# Side-chain replacements in a nanobody against ribosomal protein bS16

The target was bS16, a protein of the small ribosomal subunit. Its site comprised strand residues L2, D23 and L33–K35, a loop containing R28, R31 and F32, and a helix presenting R57, H60, W61 and F64.

Target sequence: MLKIRLARGGAKKRPFYSIVVTDSRNPRDGRFLEKLGTYNPMLARDHADRITLNDERATHWLKFGAQPTDRVARFLADRGLRAPVVHKETPKQSAPKAKAQERAKAAADAA

Starting nanobody: QVQLVESGGGSVQAGGSLRLSCAASGRTSSLHAMAWFRQAPGKERENVAVIWHIGDITYYAESVKGRFTISRDNAKNTVYLQMNSLKPEDTAVYYCAARTSGDSPSDSPGAYDYWGQGTQVTVSS

The two are predicted to dock like this:
């Protein structure tokens, strides 16, 4: 499974991230397929260099089926390269209790 | 510090098949990925396929997807390109390339540190 994620780099007390394409089977050896950009959380939120990204390469890997992690997906959405991240918020419904009660009863009966 | 030697090129009729080999020697443990590129007369060198050392992940240019297969034999330090359903448009000099980092786009010739001498593939209509 291909992912687009943040990989920590930089100095020990000054975190700096690379935005990289990885294979989920090797997430911890520090290897990646391609670096797409950088994320510097030390820069101000409106700083132009806080997030850098090669838009064409990001689009390429998204079309290839790479799955961005939640934070990267937000970066991509902010740049118009992906639909805005919709967190799975249950819409406020007058009857969400029916689904919640169904699960709660199932869990209680199984216990 | 890495030498790459291609073989397997030649002439074939349209619809035929060829298999290219790229034998790597030297300090191959540092390689990040290997790739095949091709260059037709009067055209820019273009990426054909990439194989990453990690996980044997592969990539193919759209023009060859479904017809070409890149693979690796780790015991022989050799990468192959199986070319099926060949077309006259596939006529080119094919180059094996290797890179030590992923900091540049994998389809860019400038991202590769080592190159073979090239092998000619000619596809007759």
């Amino acid at each position: 499974m291909l992912k687009i994620r943040l990989a920590r780099g930089g100095a020990k007390k000054r975190p700096f991230y690379s935005i990289v394409v990885t294979d989920s089977r090797n997430p911890r050896d520090g290897r990646f397929l391609e670096k797409l950009g950088t994320y510097n959380p030390m820069l101000a939120r409106d700083h132009a260099d806080r997030i850098t990204l090669n838009d064409e390469r990001a689009t390429h890997w998204l079309k290839f089926g790479a799955q961005p992690t939640d934070r990267v997906a937000r970066f991509l959405a902010d740049r118009g390269l992906r639909a805005p991240v919709v967190h799975k918020e249950t819409p406020k419904q007058s009857a969400p209790k029916a689904k919640a009660q169904e699960r709660a009863k199932a869990a209680a009966d199984a216990a | 510090q890495v030498q790459l030697v291609e073989s397997g090129g030649g002439s074939v009729q349209a619809g035929g098949s060829l298999r290219l080999s790229c034998a790597a020697s030297g300090r191959t443990s540092s390689l990040h990925a290997m790739a095949w590129f091709r260059q037709a007369p009067g055209k820019e060198r273009e990426n054909v396929a990439v194989i990453w050392h990690i996980g044997d992940i592969t990539y193919y240019a759209e023009s060859v997807k479904g017809r070409f297969t890149i693979s690796r034999d780790n015991a022989k330090n050799t990468v192959y390109l199986q070319m099926n359903s060949l077309k006259p448009e596939d006529t080119a000099v094919y180059y094996c390339a290797a890179r030590t980092s992923g900091d540049s786009p994998s389809d860019s010739p400038g991202a590769y540190d080592y190159w073979g001498q090239g092998t000619q593939v000619t596809v007759s209509s």

All structures and binding outcomes were computed, and none was measured. Residues are numbered sequentially along each chain, not by an antibody scheme. Each candidate carried replacements in the binder and was compared with the parent, the best design up to that point.

## The CDR loops along the target strand

Following G55D and G102F, the complex showed impaired predicted binding. In the parent, G55 of CDR2 grazed target D23 and R25, and G102 of CDR3 formed a backbone-to-backbone hydrogen bond with target K35. The candidate could not be placed reliably, and either added side chain may have been responsible.

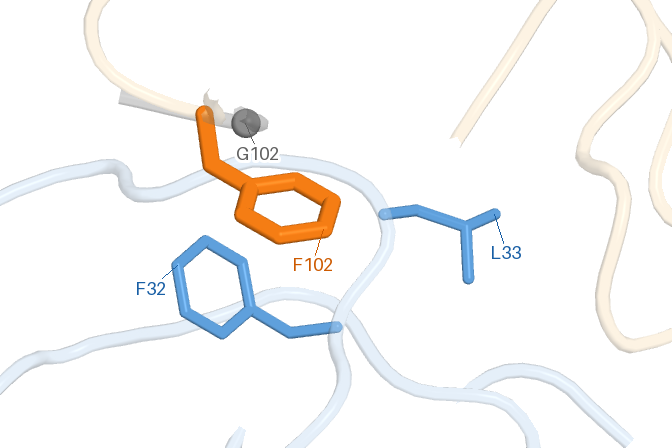
G102F on the parent's pose near target F32 and L33, with the old side chain gray, the new one orange and target residues blue. Only one of the repeated predictions is pictured each time, with dashes for its possible hydrogen bonds; the discussion ignores those that don't recur across predictions.

W52N with G102A gave a worse predicted binder, again without a dependable pose. W52 in CDR2 had hydrogen-bonded to the backbone of target L33 while resting against L33 and W61. Asparagine can donate a hydrogen bond but lacks that broad nonpolar surface.

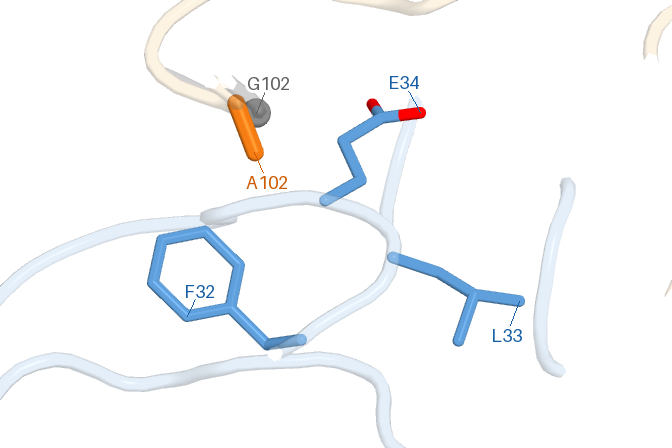
G102A on the parent's pose near target F32, L33 and E34.

Incorporating W52M, H53N, G102Y and P105E reduced predicted affinity. Besides altering positions 52 and 102, this removed a glancing contact between H53 and target R31, and the proline ring that lay against target R57. The pose was too uncertain to show whether glutamate could pair with that arginine.

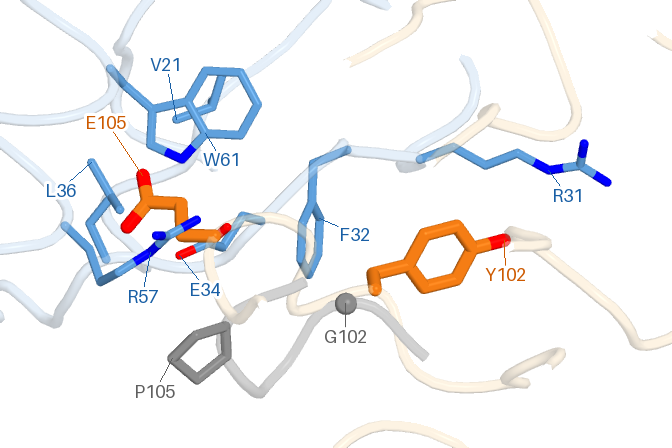
G102Y and P105E on the parent's pose near target F32, E34 and R57.

After W52Y and G102M, modelled binding was impaired and the pose unresolved. Tyrosine kept an aromatic ring facing the target strand, but its effect could not be separated from the loss of glycine.

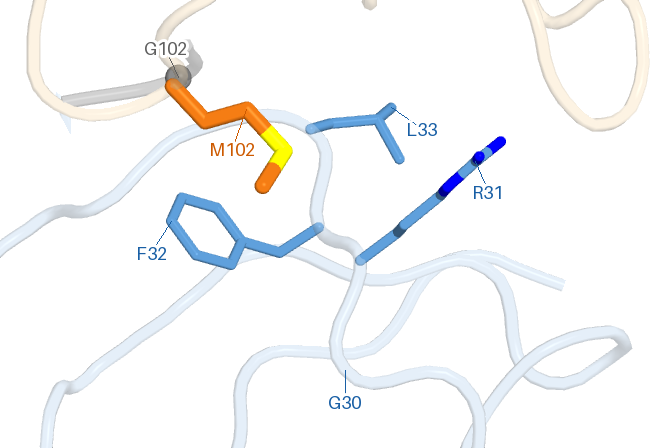
G102M on the parent's pose near target R31, F32 and L33.

W52M, Y59V, S104R and P105H made a worse predicted binder with no convincing placement. Y59 had covered target H60 and F64, and S104 had brushed target E34. G102 was intact here, so disturbing the contacts elsewhere was evidently also costly.

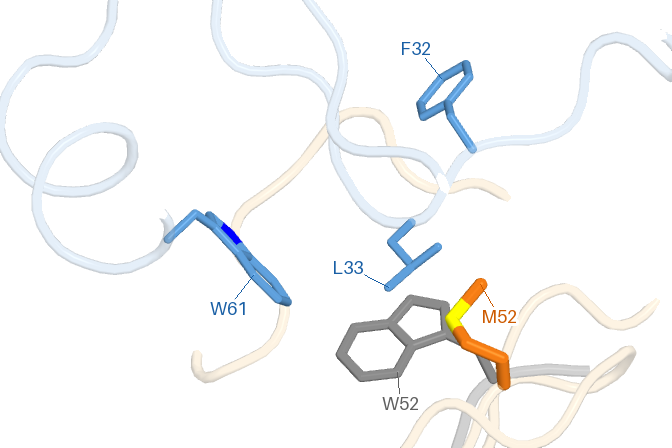
W52M on the parent's pose near target F32, L33 and W61.

Introducing H32V and W52V lowered expected affinity and left the binder's position uncertain. H32 in CDR1 had hydrogen-bonded to the backbone of target F32 and L33. Valine side chains could replace neither those bonds nor the one from W52. The starting design remained the parent.

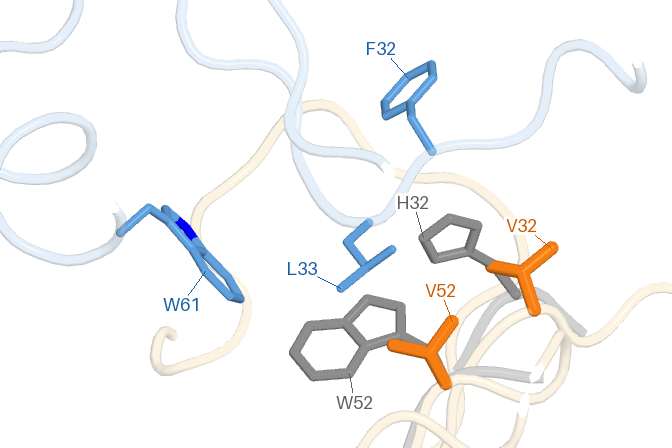
W52V and H32V on the parent's pose near target F32, L33 and W61.

## CDR2 between the target loop and helix

Following H53D, D56E, I57F and Y59T, the complex showed improved predicted binding. D53 formed a salt bridge with target R31, which histidine had only grazed. Whereas I57 had packed against target L33 alone, F57 also reached L2, W61 and F64. T59 kept target F64 and exchanged H60 for W61, while position 56 made no persistent contact before or after. Binder H32 lost its bond to target L33.

Charge pairing and fuller hydrophobic coverage were both plausible contributors, although neither was tested alone. This candidate became the parent.

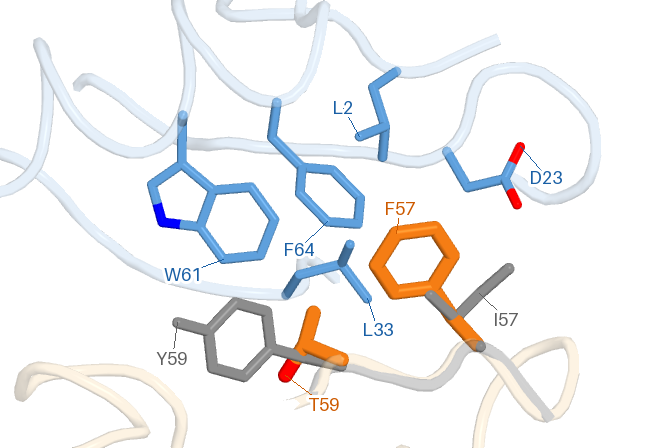
I57F and Y59T near target L2, L33, W61 and F64, with the old binder laid onto the new pose.

## CDR3 beside target E34 and K35

G102P with D103G produced a far worse predicted binder that lacked a reliable pose. D103 had only skimmed target F32 and K35. Proline restricts the backbone and has no amide hydrogen, so it may have disrupted the pairing between position 102 and target K35.

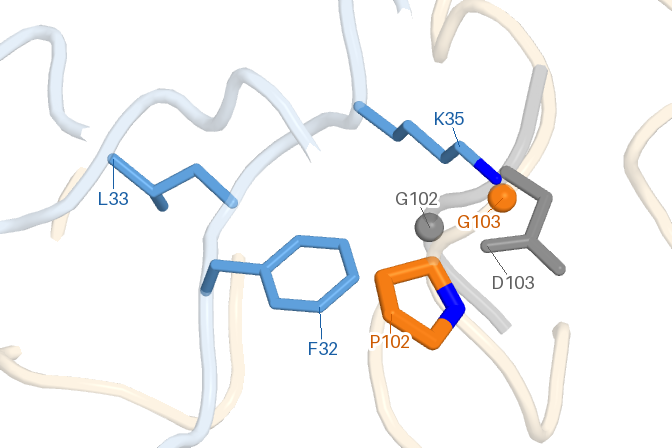
G102P and D103G near target F32, L33 and K35.

Incorporating G55F and S106L sharply reduced predicted affinity, and no trustworthy pose emerged. G55 had no steady contact in this parent, but S106 hydrogen-bonded to target E34 and R57. Leucine offered no hydroxyl to these charged residues, and bulk at position 55 may have added to the cost.

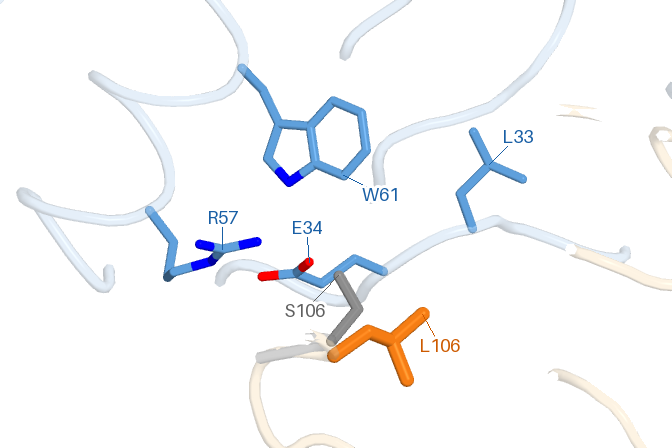
S106L on the parent's pose near target E34, R57 and W61.

Following G102L alone, modelled binding was severely impaired and the pose undefined. This isolated the loss to the residue that had bonded to the backbone of target K35. Every candidate replacing this glycine fared worse, suggesting that the close approach required its small size or backbone flexibility.

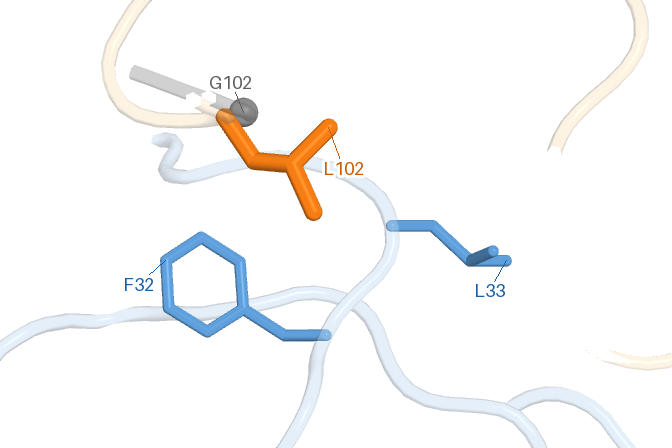
G102L near target F32 and L33.

## CDR1 at the target loop, with neighboring loops

H32W yielded a better predicted binder. Histidine had hydrogen-bonded to the backbone of target F32 and touched L33, whereas tryptophan packed against target R31 and F32. The backbones of binder S29 and L31 also gained hydrogen bonds to target R31. The larger ring apparently seated CDR1 better against the loop, outweighing the lost bond. W32 was carried forward.

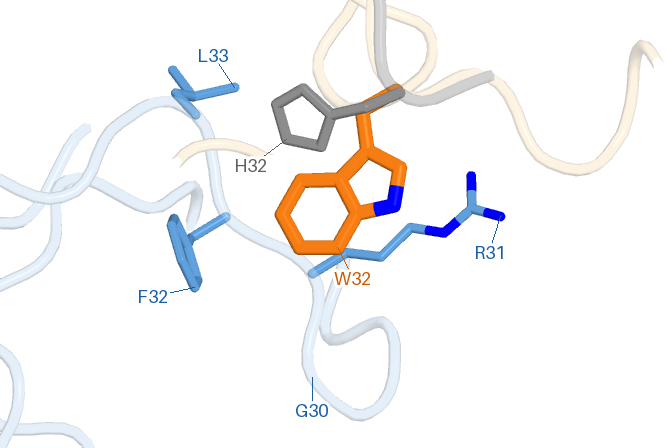
H32W near target G30, R31, F32 and L33.

Introducing W32N, F57I, T59Y and D103Y greatly lowered expected affinity, leaving no credible pose. The replacements removed the ring on target R31 and F32 and shrank F57, which in this parent lay against target L2, D23 and L33. They also enlarged T59, beside target F64, and the lightly contacting D103. Lost packing and added crowding were both possible causes.

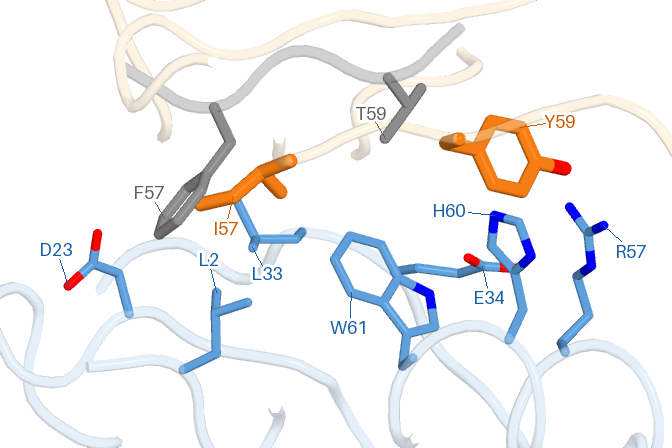
F57I and T59Y near target L2, L33, H60 and W61.

## The target helix and adjoining surface

Following F57M and T59D, the complex showed improved predicted binding. M57 kept target L2 and L33, left D23, and reached W61 and F64. D59 retained threonine's contact with target F64 and added a hydrogen bond to H60. Flexible methionine may have fitted the hydrophobic patch better than a rigid ring, but its contribution was not separated from that of aspartate. Both replacements entered the parent.

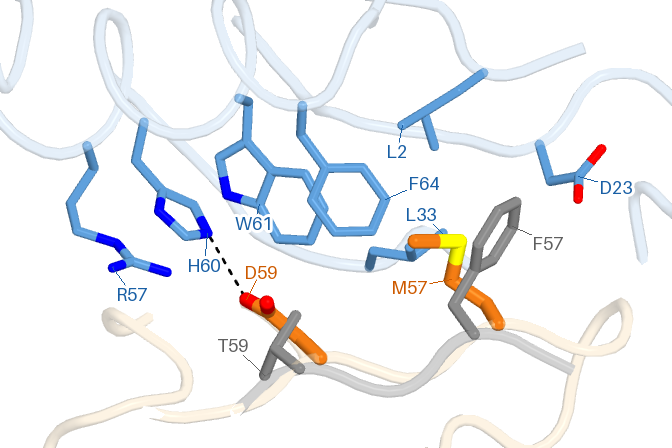
F57M and T59D near target L2, L33, H60, W61 and F64.

I54L, M57F, D59M and R99Y gave a far worse predicted binder. L54 added target D23 and N26 to isoleucine's contacts with F32 and L33. Y99 in CDR3 bonded to the backbone of target L33, which arginine had barely reached. However, F57 traded target W61 and F64 for D23, and M59 lay against H60, W61 and F64 without the hydrogen bond. These losses may have outweighed the additions.

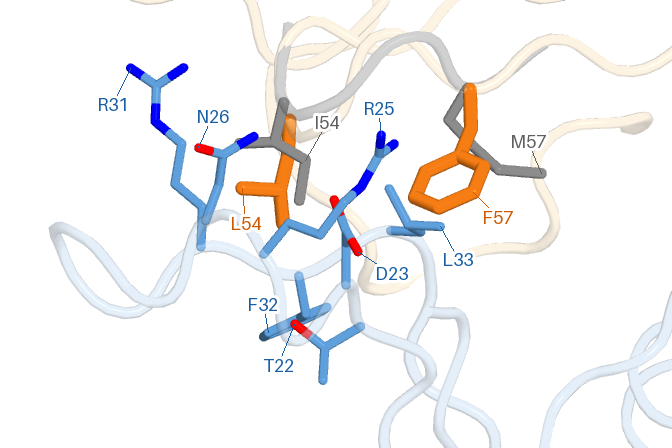
I54L and M57F near target D23, N26, F32 and L33.

Incorporating W32N, D53F, M57I and D59Y markedly reduced predicted affinity, and the candidate could not be placed with confidence. D53 had by then paired with both target R28 and R31, salt bridges that phenylalanine cannot form. The tryptophan on the target loop, the methionine on the patch and the aspartate at H60 were lost too, so no single cause could be assigned.

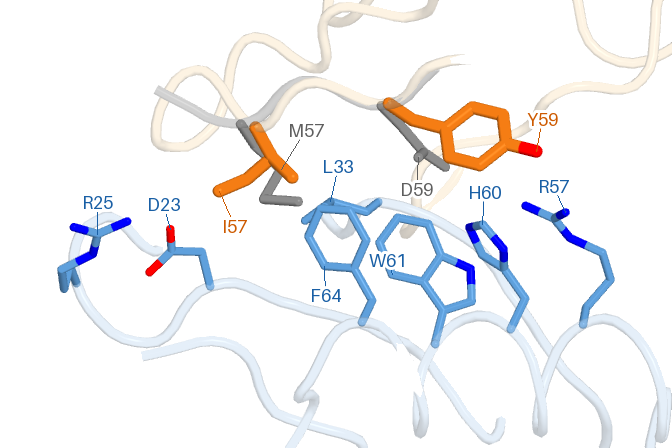
M57I and D59Y on the parent's pose near target L33, H60, W61 and F64.

After M57F and S106F, modelled binding was strongly impaired. F57 retained target L2, L33 and W61 but lost F64. F106 rested on target H60 and W61, giving up serine's hydrogen bonds to E34 and R57. Aromatic packing seemed a poor substitute for those bonds, although position 57 may have shared the cost.

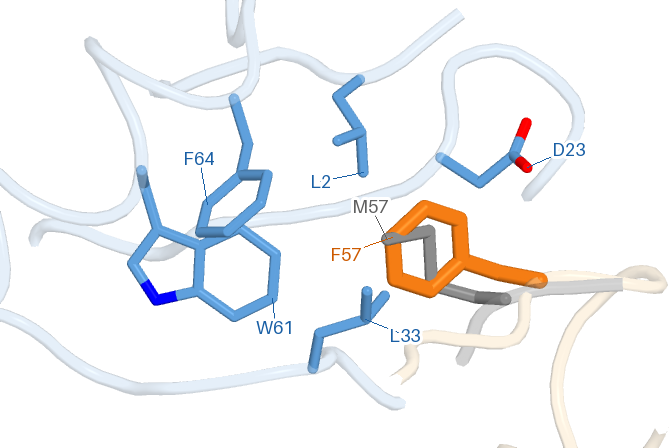
M57F near target L2, L33, W61 and F64.

W32N, D53F, D59Y and S106Y made a far worse predicted binder. N32 bonded to the backbone of target F32 but lost tryptophan's packing, and F53 made no lasting contact. Y59 kept only target F64. Y106 bonded to target H60 and packed against H60 and W61, abandoning E34 and R57, while binder R99 gained a bond to the L33 backbone. The new bonds apparently did not offset the lost salt bridges and other contacts.

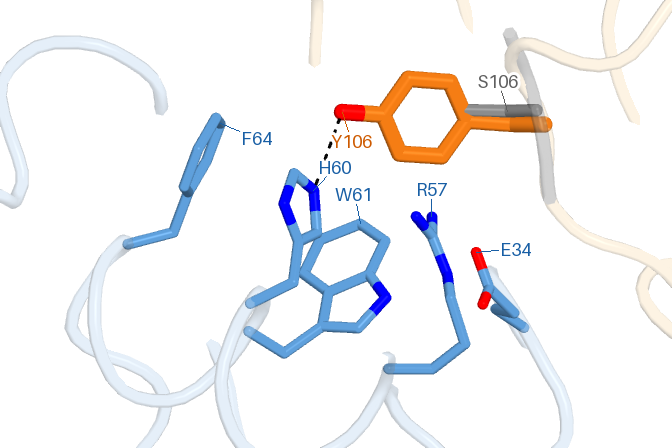
S106Y near target E34, R57, H60 and W61, with the old binder laid onto the new pose.

## The complete interface

The best design was the parent established by F57M and T59D, differing from the start by H32W, H53D, D56E, I57M and Y59D. Its predicted binding was far better than that of the start, and its interface was modelled with moderate confidence.

Final sequence: QVQLVESGGGSVQAGGSLRLSCAASGRTSSLWAMAWFRQAPGKERENVAVIWDIGEMTDYAESVKGRFTISRDNAKNTVYLQMNSLKPEDTAVYYCAARTSGDSPSDSPGAYDYWGQGTQVTVSS

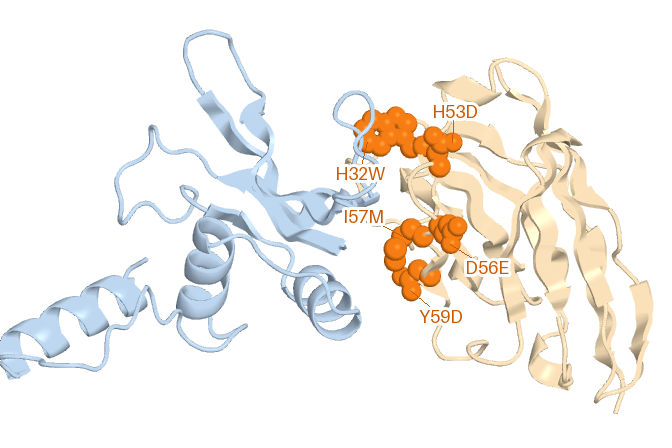
The final complex, with the target pale blue, the binder pale orange and side chains differing from the start as orange spheres.

The predictions favored a binder with tryptophan at position 32 against target R31 and F32, and an acidic residue at 53 facing R28 and R31. Binder W52, I54 and a flexible M57 covered the hydrophobic surface around target L33, with D59 bonding to H60 at its edge. In CDR3, they favored glycine at 102 beside target K35, a small polar S106 at E34 and R57, and retention of P105 and the salt-bridging D107 against R57, although D107 was never varied.

Any side chain at 102 appeared best avoided, as did replacing W52 or putting bulky residues at 53 or 106. Of these, only G102L was tested alone. Additional contacts did not improve predicted binding when they came at the expense of these chemically matched ones.